Nanobody variants against a C-type cytochrome

The target was a C-type cytochrome from Pseudomonadota: MRLRLKITAAALLAGALLQATGSIASDPRSAEMLARTCAGCHGTDGVSSGIANPSIAGLNGEYLNKAMDEFAKDTRPSTIMGRIARGYSELEIKAIADYFAARPWVSSSASTKPALVEKGRGLHERSCATCHTDGGRGGPGATPRMAGQWPAYLYMQMRDMHDPGYLGPSPLLMRQLIQQLSDDDLHALAHYYASQK

The starting nanobody, numbered sequentially, was: EVQLAESGGGLVEPGGSLRLSCAASGRISKIYVMGWGRQAPGKQRELVATIDDKGNTEYVDSVKGRFTISRDNAKNTVYLQMNSLKPEDTAVYYCNALFTDPSSPLPLSWGQGTQVTVSS

In silico complex, binder last:
Amino acid sequence: MRLRLKITAAALLAGALLQATGSIASDPRSAEMLARTCAGCHGTDGVSSGIANPSIAGLNGEYLNKAMDEFAKDTRPSTIMGRIARGYSELEIKAIADYFAARPWVSSSASTKPALVEKGRGLHERSCATCHTDGGRGGPGATPRMAGQWPAYLYMQMRDMHDPGYLGPSPLLMRQLIQQLSDDDLHALAHYYASQK
Amino acid sequence: EVQLAESGGGLVEPGGSLRLSCAASGRISKIYVMGWGRQAPGKQRELVATIDDKGNTEYVDSVKGRFTISRDNAKNTVYLQMNSLKPEDTAVYYCNALFTDPSSPLPLSWGQGTQVTVSS
């Protein structure tokens, strides 16, 4: 039945083409090949070894899809991800997001400072824990995991939101909270979440 | 100590309306944000609507055009007008506030919740 579609690829290929159009996009091999293009920055299977590049393996699939769409539409600021994301169709973005969401999470090897971790724990418990649950491992909807992520990445994301001129997507409550924190508070939160492996 | 007191929940038929209110009381220097979250059975709490001290609002997509948040700063009170209610809006609705508290920096407080049930 599905292979009826394998013959209907004629519209994809100049009359002699036999591969089904949309079926390739949902093929795990096709999703894997698309995802391999990300390894230069995000590491093999989305496990980053770079200080400022986030690990994406095992992140919430709804979050990954939303983030790529926001990069493609320039509604989320980026240095390069906007240009990269615009190179993929909506179906390809979905396939990439599903592929990485199915990878196991591997926490960063970053060292964290115990004093910052303890300060960050207090901030998290008072202000963040209801939405960023389980020490930042979970949360509702498209809430991304922060536990075990690179602290430099976490800090830079929060510093962007701390800027009153930040134009990227974030919940109004979260922006208002982050904008009231000191730079030392942002470092503390970054170390706390990075320590939550 | 700051207390958040929700009211206005209840049972309503699909297409109906409810108005929730939540008053913040106690020692408060400033409230930056007030808002509403909801938690359906077996689900995690989600933000529904948020309003800041300048009147900027934000809604979760599933309620846009149906729900309206408003705020009375003189009374430290937030309201949620819920129109065109659907069975999927059934949840406990929690008020929240981000404020300055002399004893704790930037607490995000939540109320006890009020039940909204939409059933055919």
């Amino acid at each position: 039945m599905r292979l009826r579609l394998k013959i209907t690829a004629a519209a994809l290929l100049a009359g002699a083409l036999l591969q089904a159009t949309g079926s390739i996009a949902s093929d795990p091999r096709s999703a894997e090949m698309l995802a391999r293009t990300c390894a230069g920055c995000h590491g093999t299977d989305g496990v980053s070894s770079g200080i400022a590049n986030p690990s994406i393996a095992g992140l919430n699939g709804e979050y990954l899809n939303k983030a790529m769409d926001e990069f493609a539409k320039d509604t989320r600021p980026s240095t390069i991800m906007g240009r990269i994301a615009r190179g993929y169709s909506e179906l390809e973005i979905k396939a990439i997001a599903d592929y990485f969401a199915a990878r196991p999470w591997v926490s960063s090897s970053a060292s964290t400072k115990p004093a910052l971790v303890e300060k960050g724990r207090g901030l998290h418990e008072r202000s963040c824990a209801t939405c960023h649950t389980d020490g930042g491992r979970g949360g509702p909807g498209a809430t991304p995991r922060m536990a075990g992520q690179w602290p430099a990445y976490l800090y830079m994301q929060m510093r962007d939101m701390h800027d009153p001129g930040y134009l990227g997507p974030s919940p109004l409550l979260m922006r208002q909270l982050i904008q009231q924190l000191s730079d030392d508070d942002l470092h503390a939160l970054a170390h706390y979440y990075a320590s939550q492996k | 100590e700051v207390q958040l007191a929700e009211s206005g929940g209840g049972l309503v038929e699909p297409g109906g309306s409810l108005r929730l209110s939540c008053a913040a009381s106690g020692r408060i220097s400033k409230i930056y944000v007030m808002g509403w979250g909801r938690q359906a059975p077996g689900k995690q709490r989600e933000l529904v609507a948020t309003i800041d001290d300048k009147g900027n609002t934000e809604y979760v997509d599933s309620v846009k055009g149906r729900f309206t948040i408003s705020r009375d700063n003189a009374k430290n009170t937030v309201y949620l007008q819920m129109n065109s209610l659907k069975p999927e809006d059934t949840a406990v609705y929690y008020c929240n506030a981000l404020f300055t508290d002399p004893s704790s920096p930037l607490p995000l407080s939540w109320g006890q919740g009020t039940q909204v049930t939409v059933s055919s």

All structures and binding outcomes were computed predictions, not measurements.

In variant T50R+L106Q, the replaced CDR2 threonine had contacted target L172 and L173, while the CDR3 leucine had touched target Q180 and hydrogen-bonded through its backbone to S127. The variant was predicted to bind far less favorably than its parent, the starting design. No reliable pose emerged; arginine may have been too large and charged for the target's leucines.

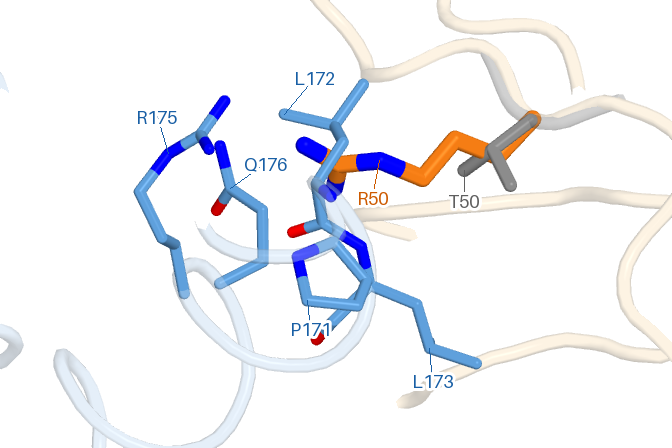
T50R overlaid on the parent's pose near target L172 and L173, with the old side chain gray, the new orange and target residues blue. Only one of the repeated predictions is pictured each time, with dashes for its possible hydrogen bonds; the description keeps to bonds found in a majority of the models.

T50F+L108Y changed the same threonine and CDR3 L108, which had rested against target S127 and L173 and shared a backbone hydrogen bond with R126. Predicted affinity was much lower. The binder could not be placed confidently, possibly because either ring crowded target L173.

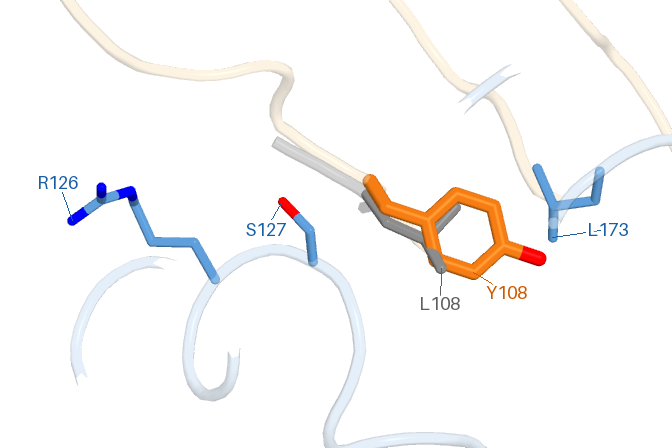
L108Y near target R126, S127 and L173.

D52N+T100R replaced a CDR2 aspartate that had touched target L172 and hydrogen-bonded to Q176, and a CDR3 threonine without persistent contacts. The modelled complex formed more readily, and this variant became the parent. N52 kept the hydrogen bond, R100 found no steady partner, and framework Q44 gained a bond to the target G139 backbone. These contacts did not clearly explain the gain.

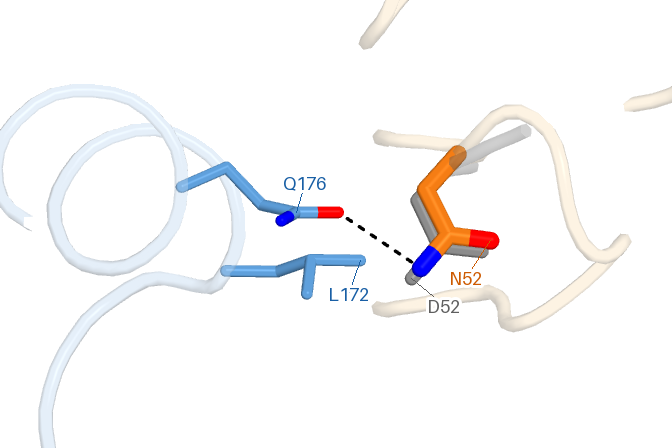
D52N near target L172 and Q176.

E58Y+L108W removed a CDR2 glutamate that had touched target P171, hydrogen-bonded to the L172 backbone and formed a salt bridge with R175. Binder L108 had lain against target S127, L173 and L177. The pair was predicted to be very harmful to binding. No dependable pose remained, perhaps reflecting lost polar contacts, added bulk or both.

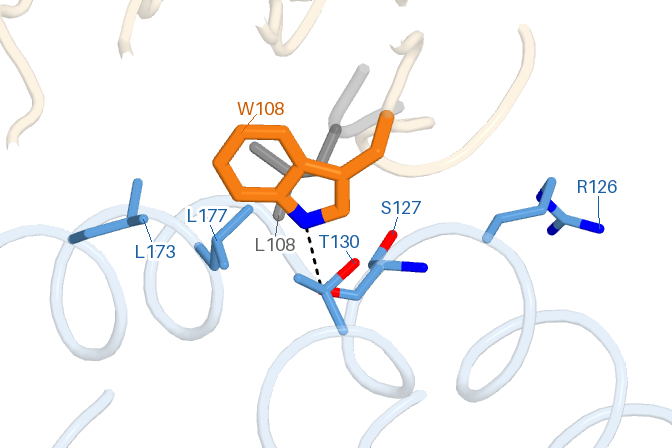
L108W near target S127, L173 and L177.

T50S+L108Y shrank one binder residue bordering target L173 and enlarged another. The resulting binder was expected to grip far less firmly than the parent. S50 only grazed target L172, Y108 retained target S127 and L173 but not L177, and binder Q44 released target G139 and P140. Losing threonine's methyl group or accommodating tyrosine may have unseated the binder.

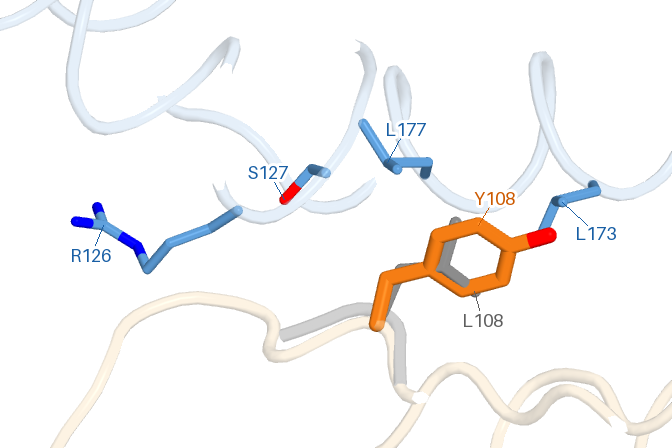
L108Y near target S127, L173 and L177.

P107G+L108E altered a CDR3 proline that had brushed target S127, together with the adjacent leucine. Predicted binding was far less favorable, and the pose was unresolved. Glycine could have loosened the loop, while glutamate probably suited the nonpolar target L173 and L177 poorly.

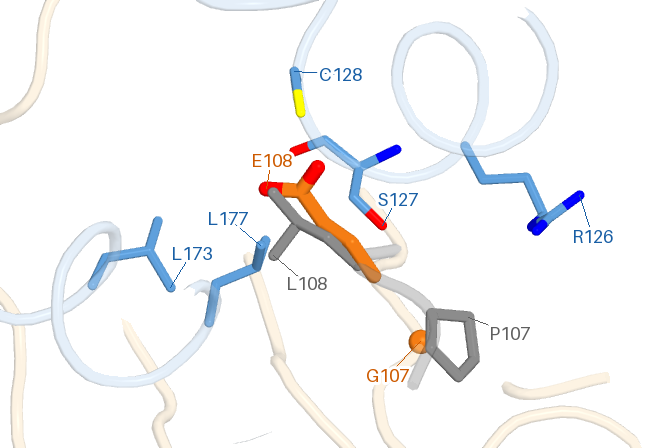
P107G+L108E overlaid on the parent's pose near target S127, L173 and L177.

L98V+L108W changed CDR3 leucines that had both contacted target L177, with L98 also reaching target Q176. Computed affinity was much lower. Without a trustworthy pose the cause was uncertain, although a large ring at binder position 108 had again accompanied a large loss.

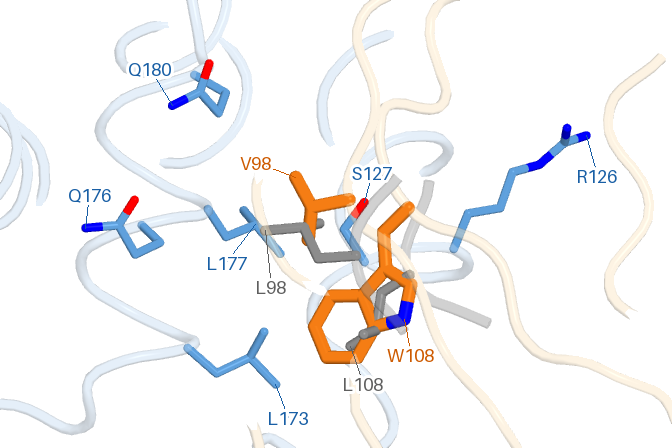
L98V+L108W near target L173, Q176 and L177.

L98F+L106D enlarged the residue against target Q176 and L177 and placed a charge where the binder backbone had bonded to target S127. The modelled complex formed less readily. F98 additionally reached target Q180, but D106 lost the S127 bond and merely skimmed target R126, while binder N52 lost its bond to target Q176. These losses may have outweighed the extra packing.

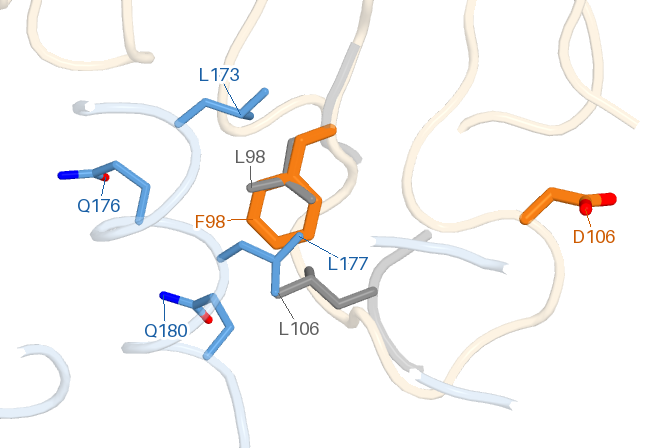
L98F+L106D near target Q176, L177 and Q180.

E58Q+L106V neutralized the partner of target R175 and shortened the leucine whose backbone had bonded to target S127. The edits were predicted to be strongly detrimental. No pose was reliable; glutamine's inability to form a salt bridge was a possible cause, but valine's effect could not be separated from it.

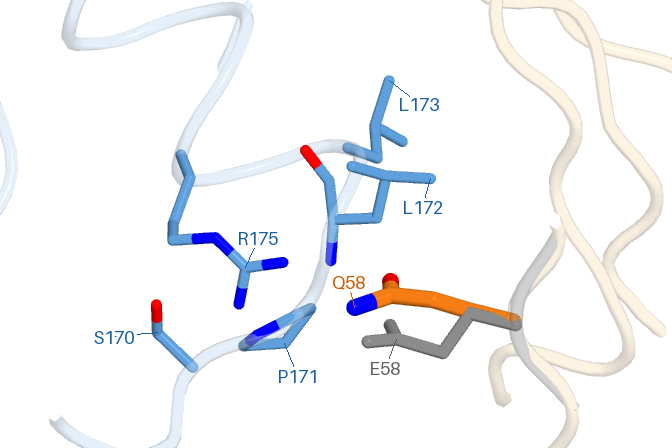
E58Q overlaid on the parent's pose near target P171, L172 and R175.

N96Y+L106T+L108I changed a CDR3 asparagine that had grazed target L173, and both leucines adjoining target S127. The variant was expected to grip about as firmly as the parent, which was retained. Y96 settled against target L173 as binder T50 lost that contact. T106 kept the backbone bond and touched target Q180, while I108 held target S127 and L173 but not L177. Gains and losses apparently balanced.

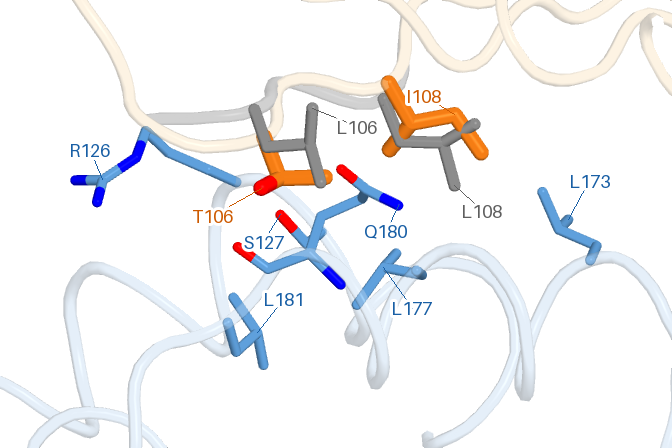
L106T+L108I near target S127, L173 and Q180.

Y32F+P107Y removed the hydroxyl from a CDR1 tyrosine lying against target Q180 and replaced the proline near target S127. This variant was predicted to bind more favorably, and it became the parent. F32 still touched target Q180, and Y107 lay against target R126. Binder R100 hydrogen-bonded to the target Q180 backbone, and L108 regained its backbone bond with target R126. A reseated CDR3 may have outweighed the lost contacts of binder Q44, R45 and N52 with target G139, T130 and Q176, respectively.

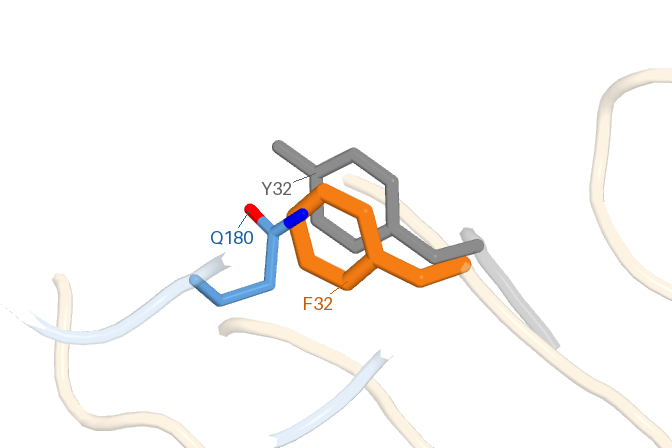
Y32F near target Q180.

V33P+L108I replaced a CDR1 valine that had contacted target L173 and Q176, and the leucine against target S127 and L173. Predicted affinity was lower. Both positions kept their contacts and binder N52 regained its bond to target Q176, so the contacts left the decline unexplained.

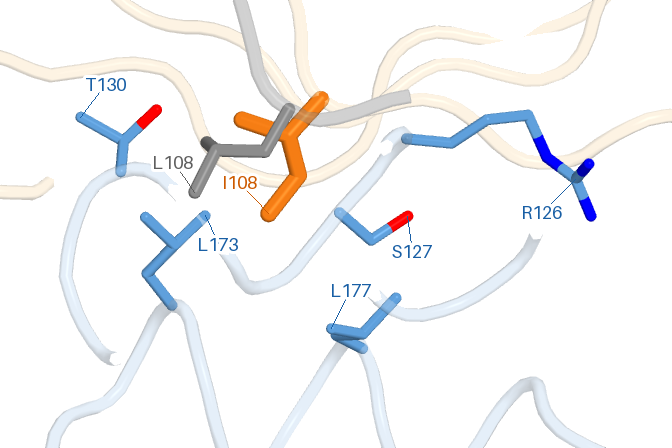
L108I near target R126, S127 and L173.

F32I+N52I+P105E changed the ring against target Q180, an asparagine in marginal contact with target L172 and Q176, and a CDR3 proline that had brushed target R126. The modelled complex formed more readily, and the variant became the parent. I32 preserved its contact, I52 packed against target L172 and Q176, and E105 formed a salt bridge with target R126. Charge pairing and closer packing were both plausible contributors.

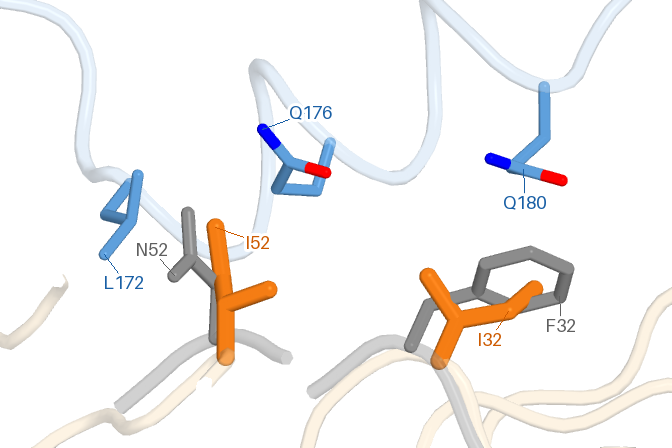
F32I+N52I near target L172, Q176 and Q180.

I32Y+I52D restored the starting residues where isoleucines had contacted target Q180, L172 and Q176. The change was predicted to be largely inconsequential, and the parent was kept. Y32 touched target Q180, and D52 hydrogen-bonded to target Q176. This tolerance indirectly suggested that binder E105 had mattered in the preceding gain.

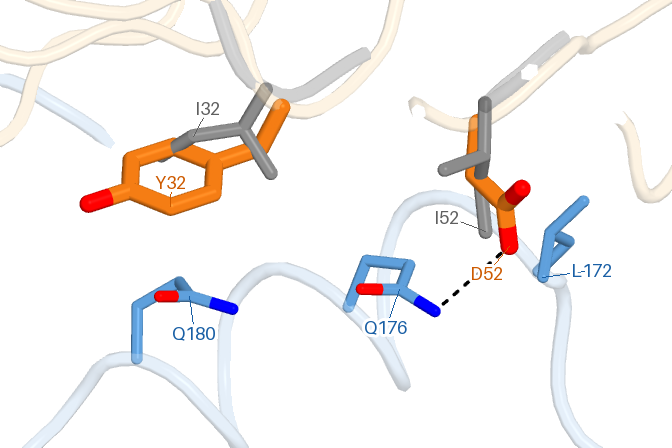
I32Y+I52D near target L172, Q176 and Q180.

E105Q+L106D neutralized the partner of target R126 and replaced a leucine that now lay against target L177 and Q180. The binder was expected to grip far less firmly. Q105 scarcely reached target R126, D106 traded its packing for a backbone bond to target S127, and binder R100 lost its bond to the target Q180 backbone. The relocated charge apparently could not replace the salt bridge and nonpolar contact.

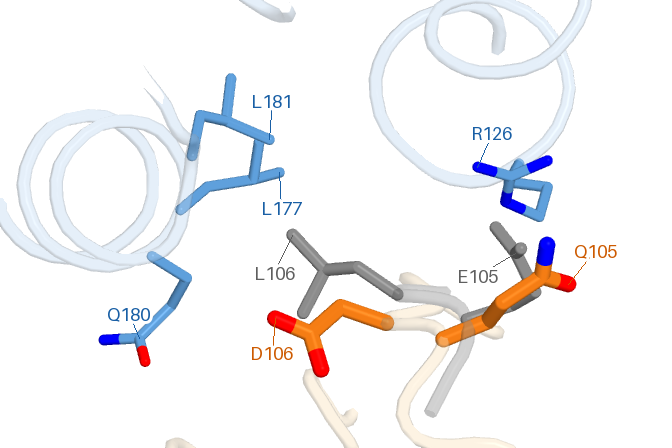
E105Q+L106D near target R126, L177 and Q180.

The best design, Y32I+D52I+T100R+P105E+P107Y, had a confidently modelled interface and was predicted to bind far better than the start: EVQLAESGGGLVEPGGSLRLSCAASGRISKIIVMGWGRQAPGKQRELVATIIDKGNTEYVDSVKGRFTISRDNAKNTVYLQMNSLKPEDTAVYYCNALFRDPSSELYLSWGQGTQVTVSS

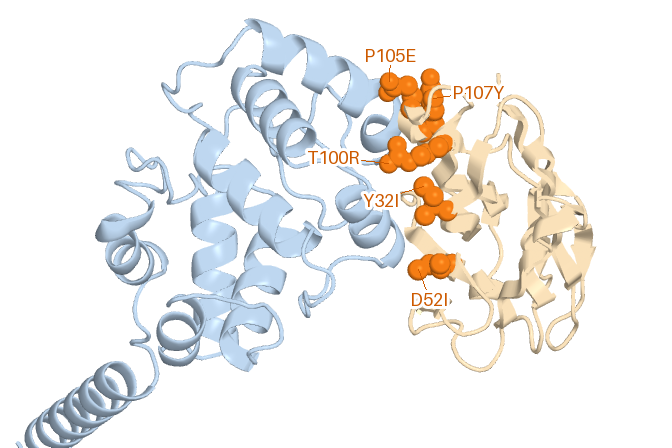
The final complex, with the target pale blue, the binder pale orange and side chains differing from the start as orange spheres.

Overall, the predictions favored compact, largely nonpolar side chains around target L172, L173 and L177, supplied by binder V33, L47, T50, L98, L106 and L108. Around this patch they favored glutamate at binder position 58, glutamate at 105 and tyrosine at 107 beside target R126, and arginine at 100 by target Q180, with framework W110 retained against target T130. Positions 32 and 52 accepted varied chemistry. Although no edit was tested alone, the predictions argued against aromatic or acidic residues at 108, aspartate at 106, proline at 33, and replacing T50, E58 or E105.